User: The target is a Family 25 carbohydrate binding domain from Pelotomaculum.

Target sequence: MYNQGWSDQQRGVQVKALNPQASDITVYYTGLLNKAGATQVFLHAGFGDPKHWSITEDYRMQRTPEGWKKSFNMEDHTVSFCFRDSGNNWDNNNGNNWTYRIT

Starting antibody Fv, with heavy (HC) and light (LC) chains each numbered sequentially: VH: QVQLQQPGAELVKPGASVKLSCKASGYDFTRRIMHWVKQRPGHGLEWIGEINPFFNTTNYNEKIQKKATLTADKSSSTAFMQLSSLTSEDSAVYYCARFEGGPAFAVWGAGTTVTVSS VL: DILLTQSPAILSVSPGERVSFSCRASQSVDVDLHWYQQRTNGSPRLLIKYIDMLESGIPSRFSGSGSGTDFTLSINSVESEDIANYYCQQSETRPLTFGSGTKLEIK

Backbone model:
Amino acid sequence: MYNQGWSDQQRGVQVKALNPQASDITVYYTGLLNKAGATQVFLHAGFGDPKHWSITEDYRMQRTPEGWKKSFNMEDHTVSFCFRDSGNNWDNNNGNNWTYRIT
Amino acid sequence: QVQLQQPGAELVKPGASVKLSCKASGYDFTRRIMHWVKQRPGHGLEWIGEINPFFNTTNYNEKIQKKATLTADKSSSTAFMQLSSLTSEDSAVYYCARFEGGPAFAVWGAGTTVTVSS
Amino acid sequence: DILLTQSPAILSVSPGERVSFSCRASQSVDVDLHWYQQRTNGSPRLLIKYIDMLESGIPSRFSGSGSGTDFTLSINSVESEDIANYYCQQSETRPLTFGSGTKLEIK
Repeated sequence: MYNQGWSDQQRGVQVKALNPQASDITVYYTGLLNKAGATQVFLHAGFGDPKHWSITEDYRMQRTPEGWKKSFNMEDHTVSFCFRDSGNNWDNNNGNNWTYRIT
Repeated sequence: QVQLQQPGAELVKPGASVKLSCKASGYDFTRRIMHWVKQRPGHGLEWIGEINPFFNTTNYNEKIQKKATLTADKSSSTAFMQLSSLTSEDSAVYYCARFEGGPAFAVWGAGTTVTVSS
Repeated sequence: DILLTQSPAILSVSPGERVSFSCRASQSVDVDLHWYQQRTNGSPRLLIKYIDMLESGIPSRFSGSGSGTDFTLSINSVESEDIANYYCQQSETRPLTFGSGTKLEIK
């Protein structure tokens, strides 16, 4: 059972983790790209300083009945992320992205 | 440029231990999980396990008799795998490898050939 | 654990022929299926990630397709440098697993 994370229900983003120290997390996405009918969604993630993405990953998300999900192991205490489709349309929270931190 | 440097060969006796090294360069070693893969002659590839150097956490393939201990030295940017109680079945090439651009092994070491002989 | 079954074990073809490699998973791996080439005495080389995304520097004669449990790697015109073993790998769940491999030979 996941006991940690947060939800941005209005923008369709949710993070789940087992506890505050767990580095394995799951991101769920139902936002703008999903509502627009995207057939592929990628989670674009940066580890470390939210203002200086020194290390990035581009995870192809799995389809779910409600939208999209991806699980991964964090490579720093902080991950920042946004989403894109196969046509280079982005959902980046109006430039703010989303951030998750573990202790 | 990203490189994973492994010694070419290790000759060891049955029952002994060996510590294999994988020296990383061209990236921040603490920011990538390191994986180890075994390949016996004439066999396919077998995932041994992974180490997250940032958190110093490990995950091992529990289906395989646990022979390996994974460690990492941040100051030298080097991952280590110690193999213990060696038998002829442990004779293999051992690769270190890491993900890039997703959960696929884009970067591989050249592999260390371990030969266990009496 | 997810078992990846590759068939056939050996493909023997003439230069310029199209070949296809099969990889079947014992349960769904969704999009988390990747392909590698390994030449004799070489390290594995990533060809395709996420079913069909060609890695940078890999010739366009390589392509991938499939979904869920059934996946295919194709070479549309085999060249002599393609003599190698080919492996699929899943990253859906731990432990990470590789297929048994298919050896490509040139007649």

Model: Every structure and effect on binding described here is a computed prediction, not a measurement.

User: What does HC R32->F do?

Model: The modelled interaction gets much weaker. HC R32, in CDR-H1, forms salt bridges with target E57 and E75. Phenylalanine cannot pair with either carboxylate, a likely cause, though the mutant's placement is too uncertain to describe its contacts.

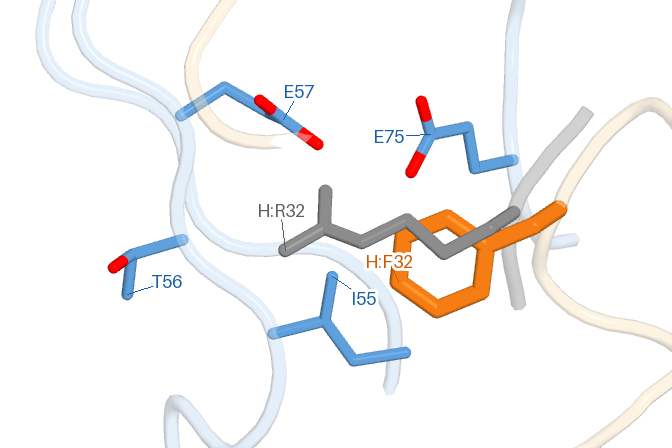
HC R32->F near target E57 and E75, with the old side chain gray, the new one orange and target residues blue. Throughout, dashed lines are the polar contacts of just the one model drawn; the text counts only contacts that most of the models share.

User: And LC Y50->F, in CDR-L2?

Model: It is predicted to be strongly deleterious. Phenylalanine still lies against target Y59 and R60, and its backbone still hydrogen-bonds to R60, but a second bond, to the R60 backbone, disappears with the hydroxyl. HC R32 also loses target E75, while HC R31 and HC P103 gain contacts with target S54 and Y59, respectively. Which change matters most is unclear.

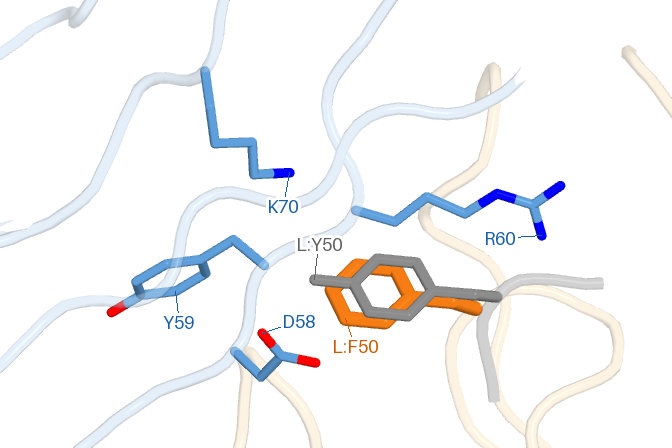
LC Y50->F beside target Y59 and R60.

User: What about HC R31->L?

Model: The modelled interaction weakens. Leucine keeps this CDR-H1 position's contact with target I55 but gives up the salt bridge to D76, and neighboring HC R32 loses its bridge to target E75. A hydrophobic side chain may be a poor match for this acidic patch.

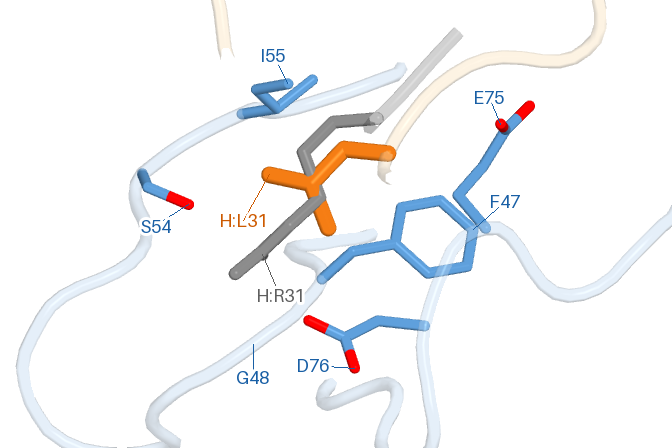
HC R31->L near target I55, E75 and D76.

User: How does HC P103->S fare?

Model: It is predicted to be beneficial, and this mutant becomes the incumbent, the design to beat. Proline in CDR-H3 only grazes target Y59, and serine grazes Y59 and K70. LC Y50 loses its packing on target Y59 and its bond to the R60 backbone, so that bond is apparently dispensable here. The contacts do not explain the gain, though removing proline may relax the loop.

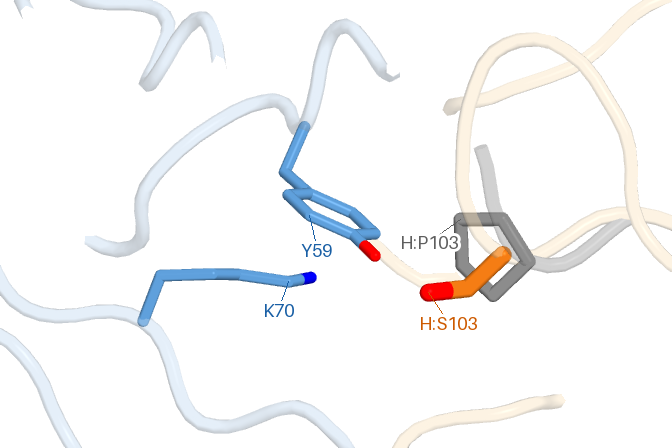
HC P103->S near target Y59 and K70.

User: With that serine carried forward, what about HC R31->L + LC Y50->W?

Model: The modelled interaction becomes far weaker. In the incumbent, HC R31 only packs against target I55, and leucine touches both I55 and D76. Tryptophan extends the LC contact from target R60 to D58 and Y59, while HC F54 loses target E75. Broader contact does not ensure a better fit, and the blame cannot be divided between the substitutions.

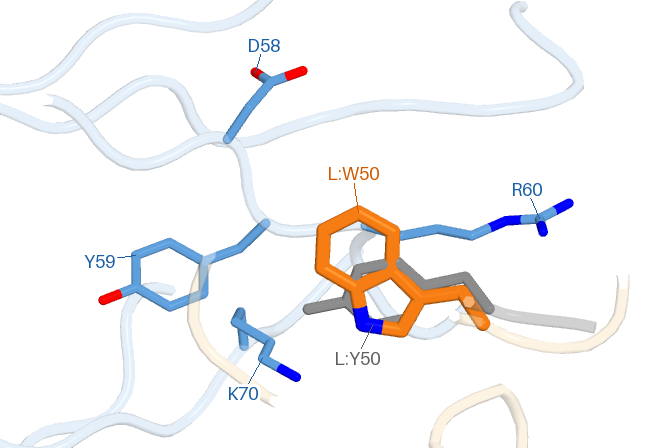
LC Y50->W beside target D58, Y59 and R60.

User: And HC R31->Y + LC R94->S?

Model: This pair is predicted to be deleterious. Tyrosine rests on target I55 and D76, while serine in CDR-L3 loses arginine's faint touch on target N73. Each substitution removes a positive charge facing a largely acidic region, so either could contribute.

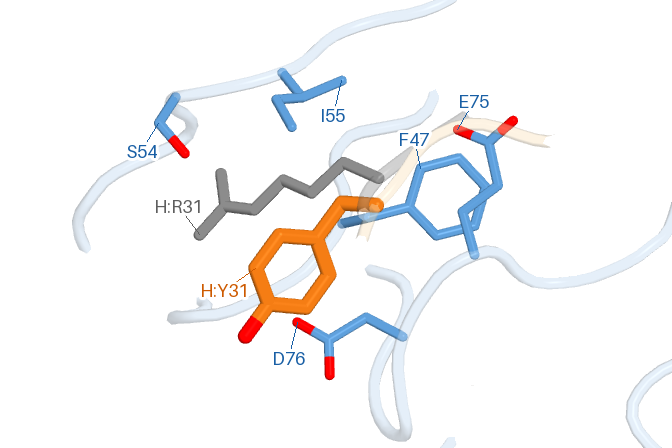
HC R31->Y near target I55 and D76.

User: What happens with LC D30->L + LC D52->R?

Model: The modelled interaction weakens sharply, and no reliable binding arrangement emerges. In the incumbent, LC D30 sits against target Q62 and LC D52 forms a salt bridge with target R60. Putting arginine opposite arginine plausibly turns attraction into repulsion, although the leucine may also matter.

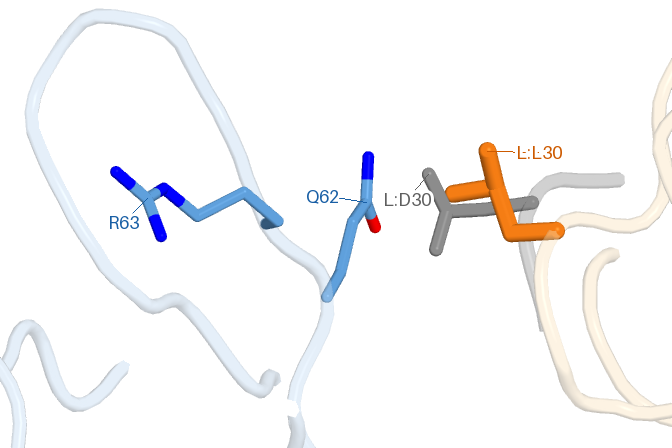
LC D30->L near target Q62 and R63.

User: What does HC R31->K do?

Model: It is predicted to be neutral, so the incumbent stays. Lysine trades arginine's packing on target I55 for a salt bridge with D76. Keeping the positive charge may be why it is tolerated, but the bridge brings no net gain.

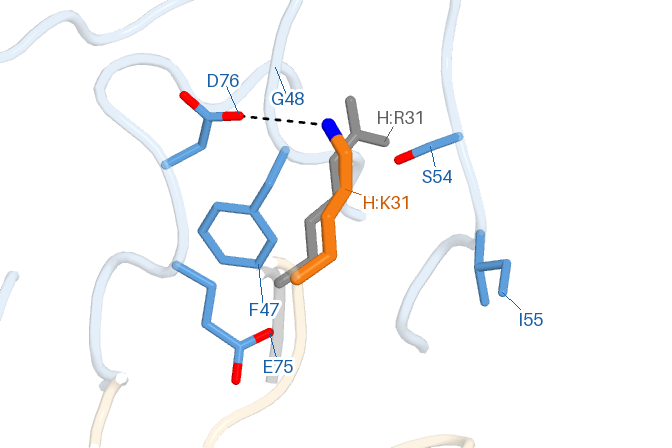
HC R31->K near target I55 and D76.

User: What about LC V31->L + LC D52->E?

Model: The pair is predicted to be highly deleterious, and the mutant's position on the target is uncertain. Both original residues meet target R60, valine by packing and aspartate through a salt bridge. The substitutions preserve their chemistry but add a carbon each, suggesting a tight fit there, though neither is tested alone.

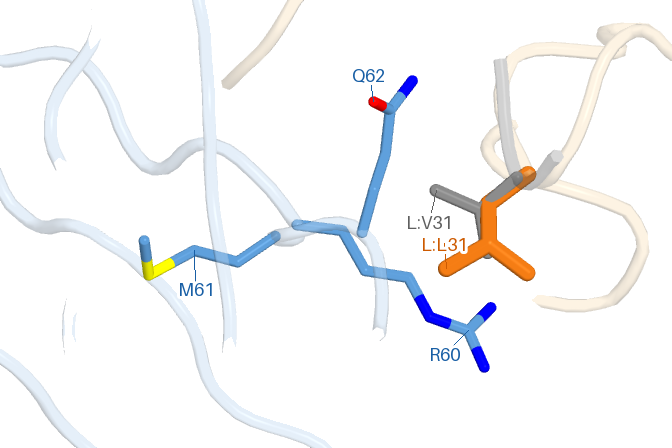
LC V31->L near target R60, M61 and Q62.

User: And LC D30->S + LC I51->L?

Model: The modelled interaction is essentially unchanged, and neither substitution is kept. Serine touches target Q62 as aspartate does, and leucine, like isoleucine, only brushes target R60. The charge on LC D30 therefore seems unnecessary.

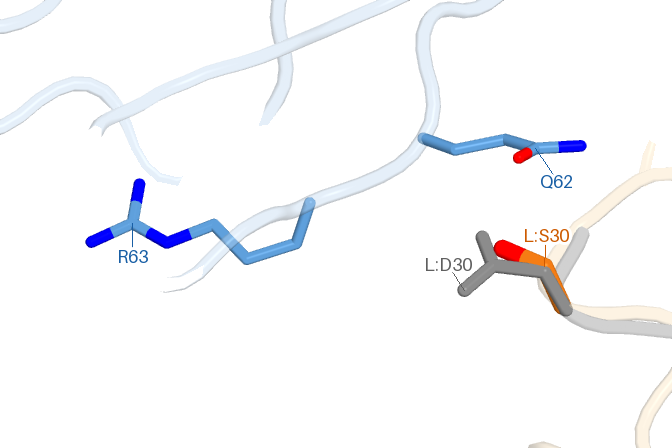
LC D30->S near target Q62 and R63.

User: How about HC E100->Q + LC Y50->D?

Model: The modelled interaction gets much weaker. Glutamine in CDR-H3 remains in marginal contact with target E57. Aspartate keeps the packing and backbone hydrogen bond with target R60, but forms no salt bridge despite its charge. At target E75, HC R32 exchanges its salt bridge for a backbone hydrogen bond, and HC F54 loses contact. Removing the ring may be costly, but this pair does not isolate that effect.

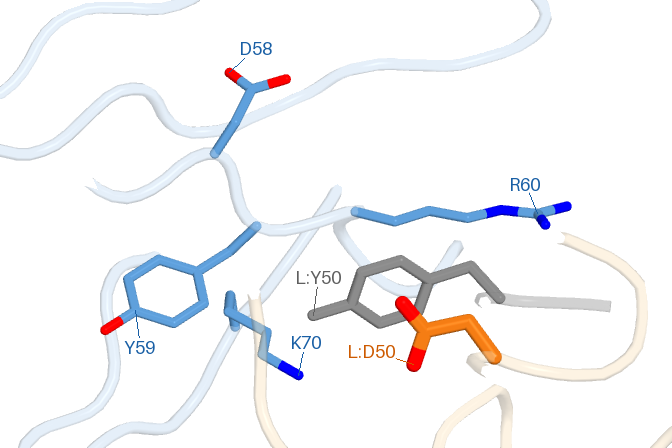
LC Y50->D beside target Y59 and R60.

User: What does LC Y50->G do?

Model: It is predicted to be strongly deleterious, with no dependable model of the complex. Glycine has no side chain to lay against target R60 and may loosen the backbone that bonds to it. Since phenylalanine also fares badly, the site seems to favor tyrosine specifically.

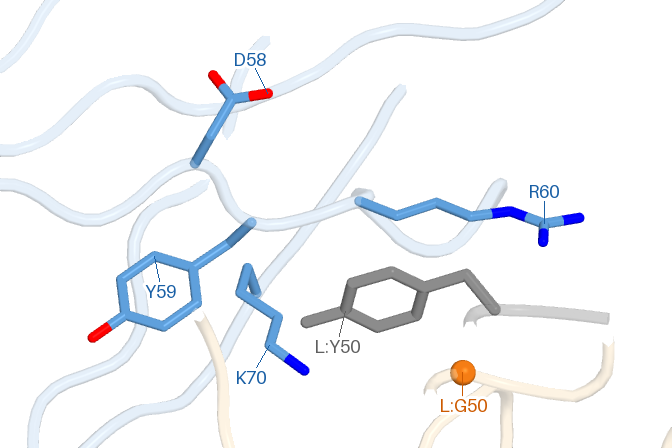
LC Y50->G beside target Y59 and R60.

User: And HC R31->K + HC S103->Q?

Model: The modelled interaction gets stronger, making this mutant the incumbent. Lysine keeps contact with target I55 and bridges to D76. Where serine hardly reaches the target, glutamine packs on Y59 and hydrogen-bonds to K70 and the S71 backbone. HC I33 gains packing on target E75 and LC Y50 regains target Y59, while HC F55 loses target S23. Because the lysine alone is neutral, glutamine's longer reach and amide group probably supply the gain.

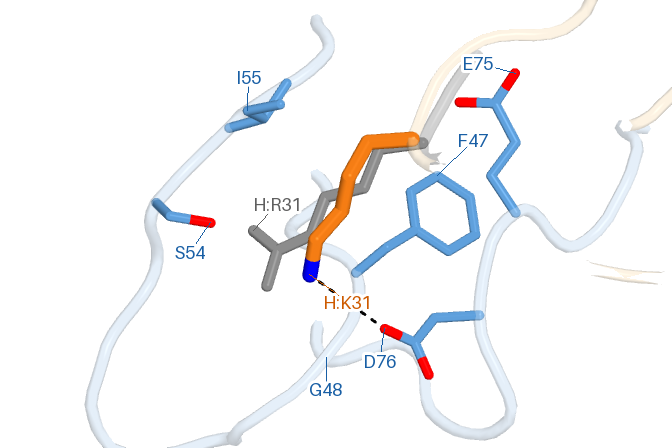
HC R31->K near target I55 and D76.

User: Building on both, what about HC R32->Y + HC I33->R?

Model: This mutant is predicted to be deleterious. Tyrosine retains packing on target I55 but forfeits the salt bridges to E57 and E75. The new arginine bridges to target D24 and adds a hydrogen bond to N73, yet loses isoleucine's packing and backbone bond with E75. Moving the charge along by one residue apparently fails to compensate.

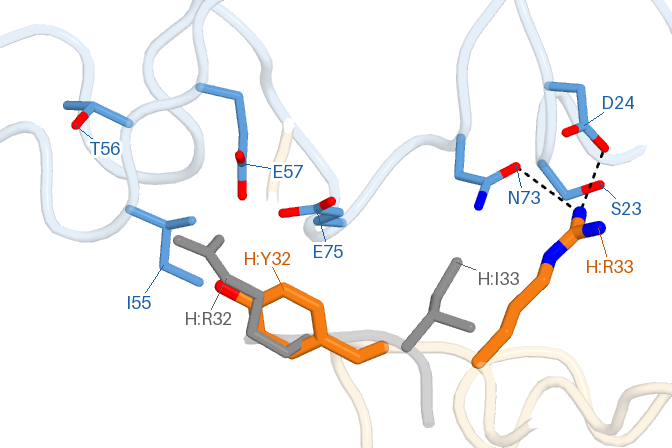
HC R32->Y + HC I33->R near target D24, E57, N73 and E75.

User: What about HC F29->S + LC T93->I?

Model: The pair is predicted to be beneficial and joins the incumbent. Neither position, in CDR-H1 and CDR-L3 respectively, holds a steady target contact before or after. Elsewhere, HC R32 gains packing on target E75 and HC F55 recovers target S23, while HC K31 loses target I55. The effect may come indirectly through loop shape, and neither substitution can be credited alone.

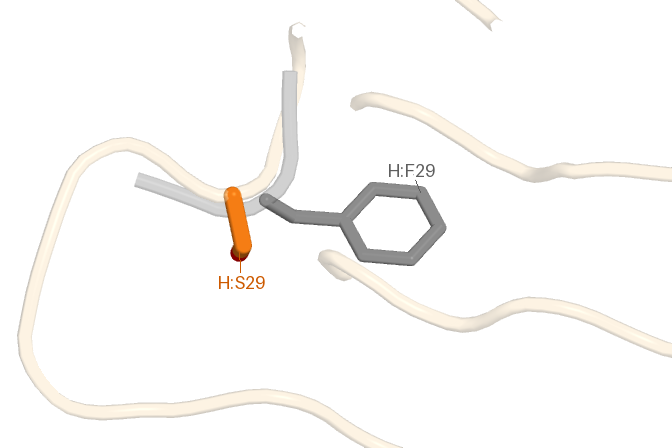
HC F29->S, with no target residue close enough to be drawn.

User: Which design is best overall?

Model: That last mutant, which differs from the start by HC F29->S + HC R31->K + HC P103->Q + LC T93->I. Its modelled interaction is much stronger than the starting design's, and its interface is predicted with confidence.

Final sequence: VH: QVQLQQPGAELVKPGASVKLSCKASGYDSTKRIMHWVKQRPGHGLEWIGEINPFFNTTNYNEKIQKKATLTADKSSSTAFMQLSSLTSEDSAVYYCARFEGGQAFAVWGAGTTVTVSS VL: DILLTQSPAILSVSPGERVSFSCRASQSVDVDLHWYQQRTNGSPRLLIKYIDMLESGIPSRFSGSGSGTDFTLSINSVESEDIANYYCQQSEIRPLTFGSGTKLEIK

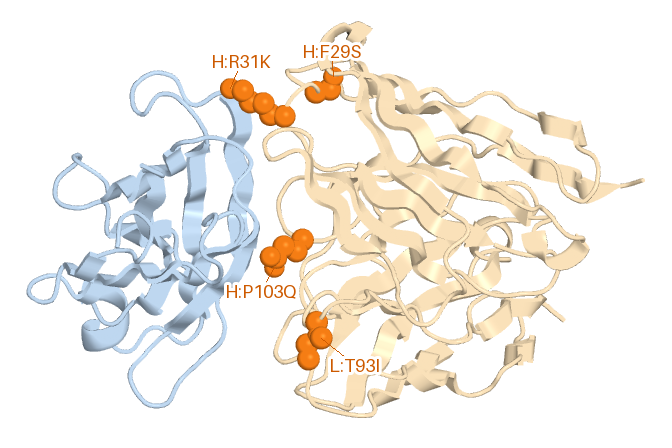
The final complex, with the target pale blue, the binder pale orange and side chains that differ from the start as orange spheres.

User: What does this target want from a binder?

Model: The predictions favor positive charge facing target E57, E75 and D76, supplied by HC R32 and either lysine or arginine at HC 31. Around target R60 they favor LC Y50 for its ring and backbone hydrogen bond, with compact LC V31 and acidic LC D52 alongside. At HC 103 they favor glutamine, which is long and polar enough to engage target Y59, K70 and S71.

Other contacts persist without being tested by substitution: aromatic HC F54 and F55 against the target's M74 to H77 loop, the HC G101 and G102 backbones at target E57, and LC D32 at target Q62 and K70.

The predictions argue against uncharged replacements at HC 31 or 32, against replacing LC Y50 and, on the evidence of paired substitutions only, against extra bulk or positive charge beside target R60.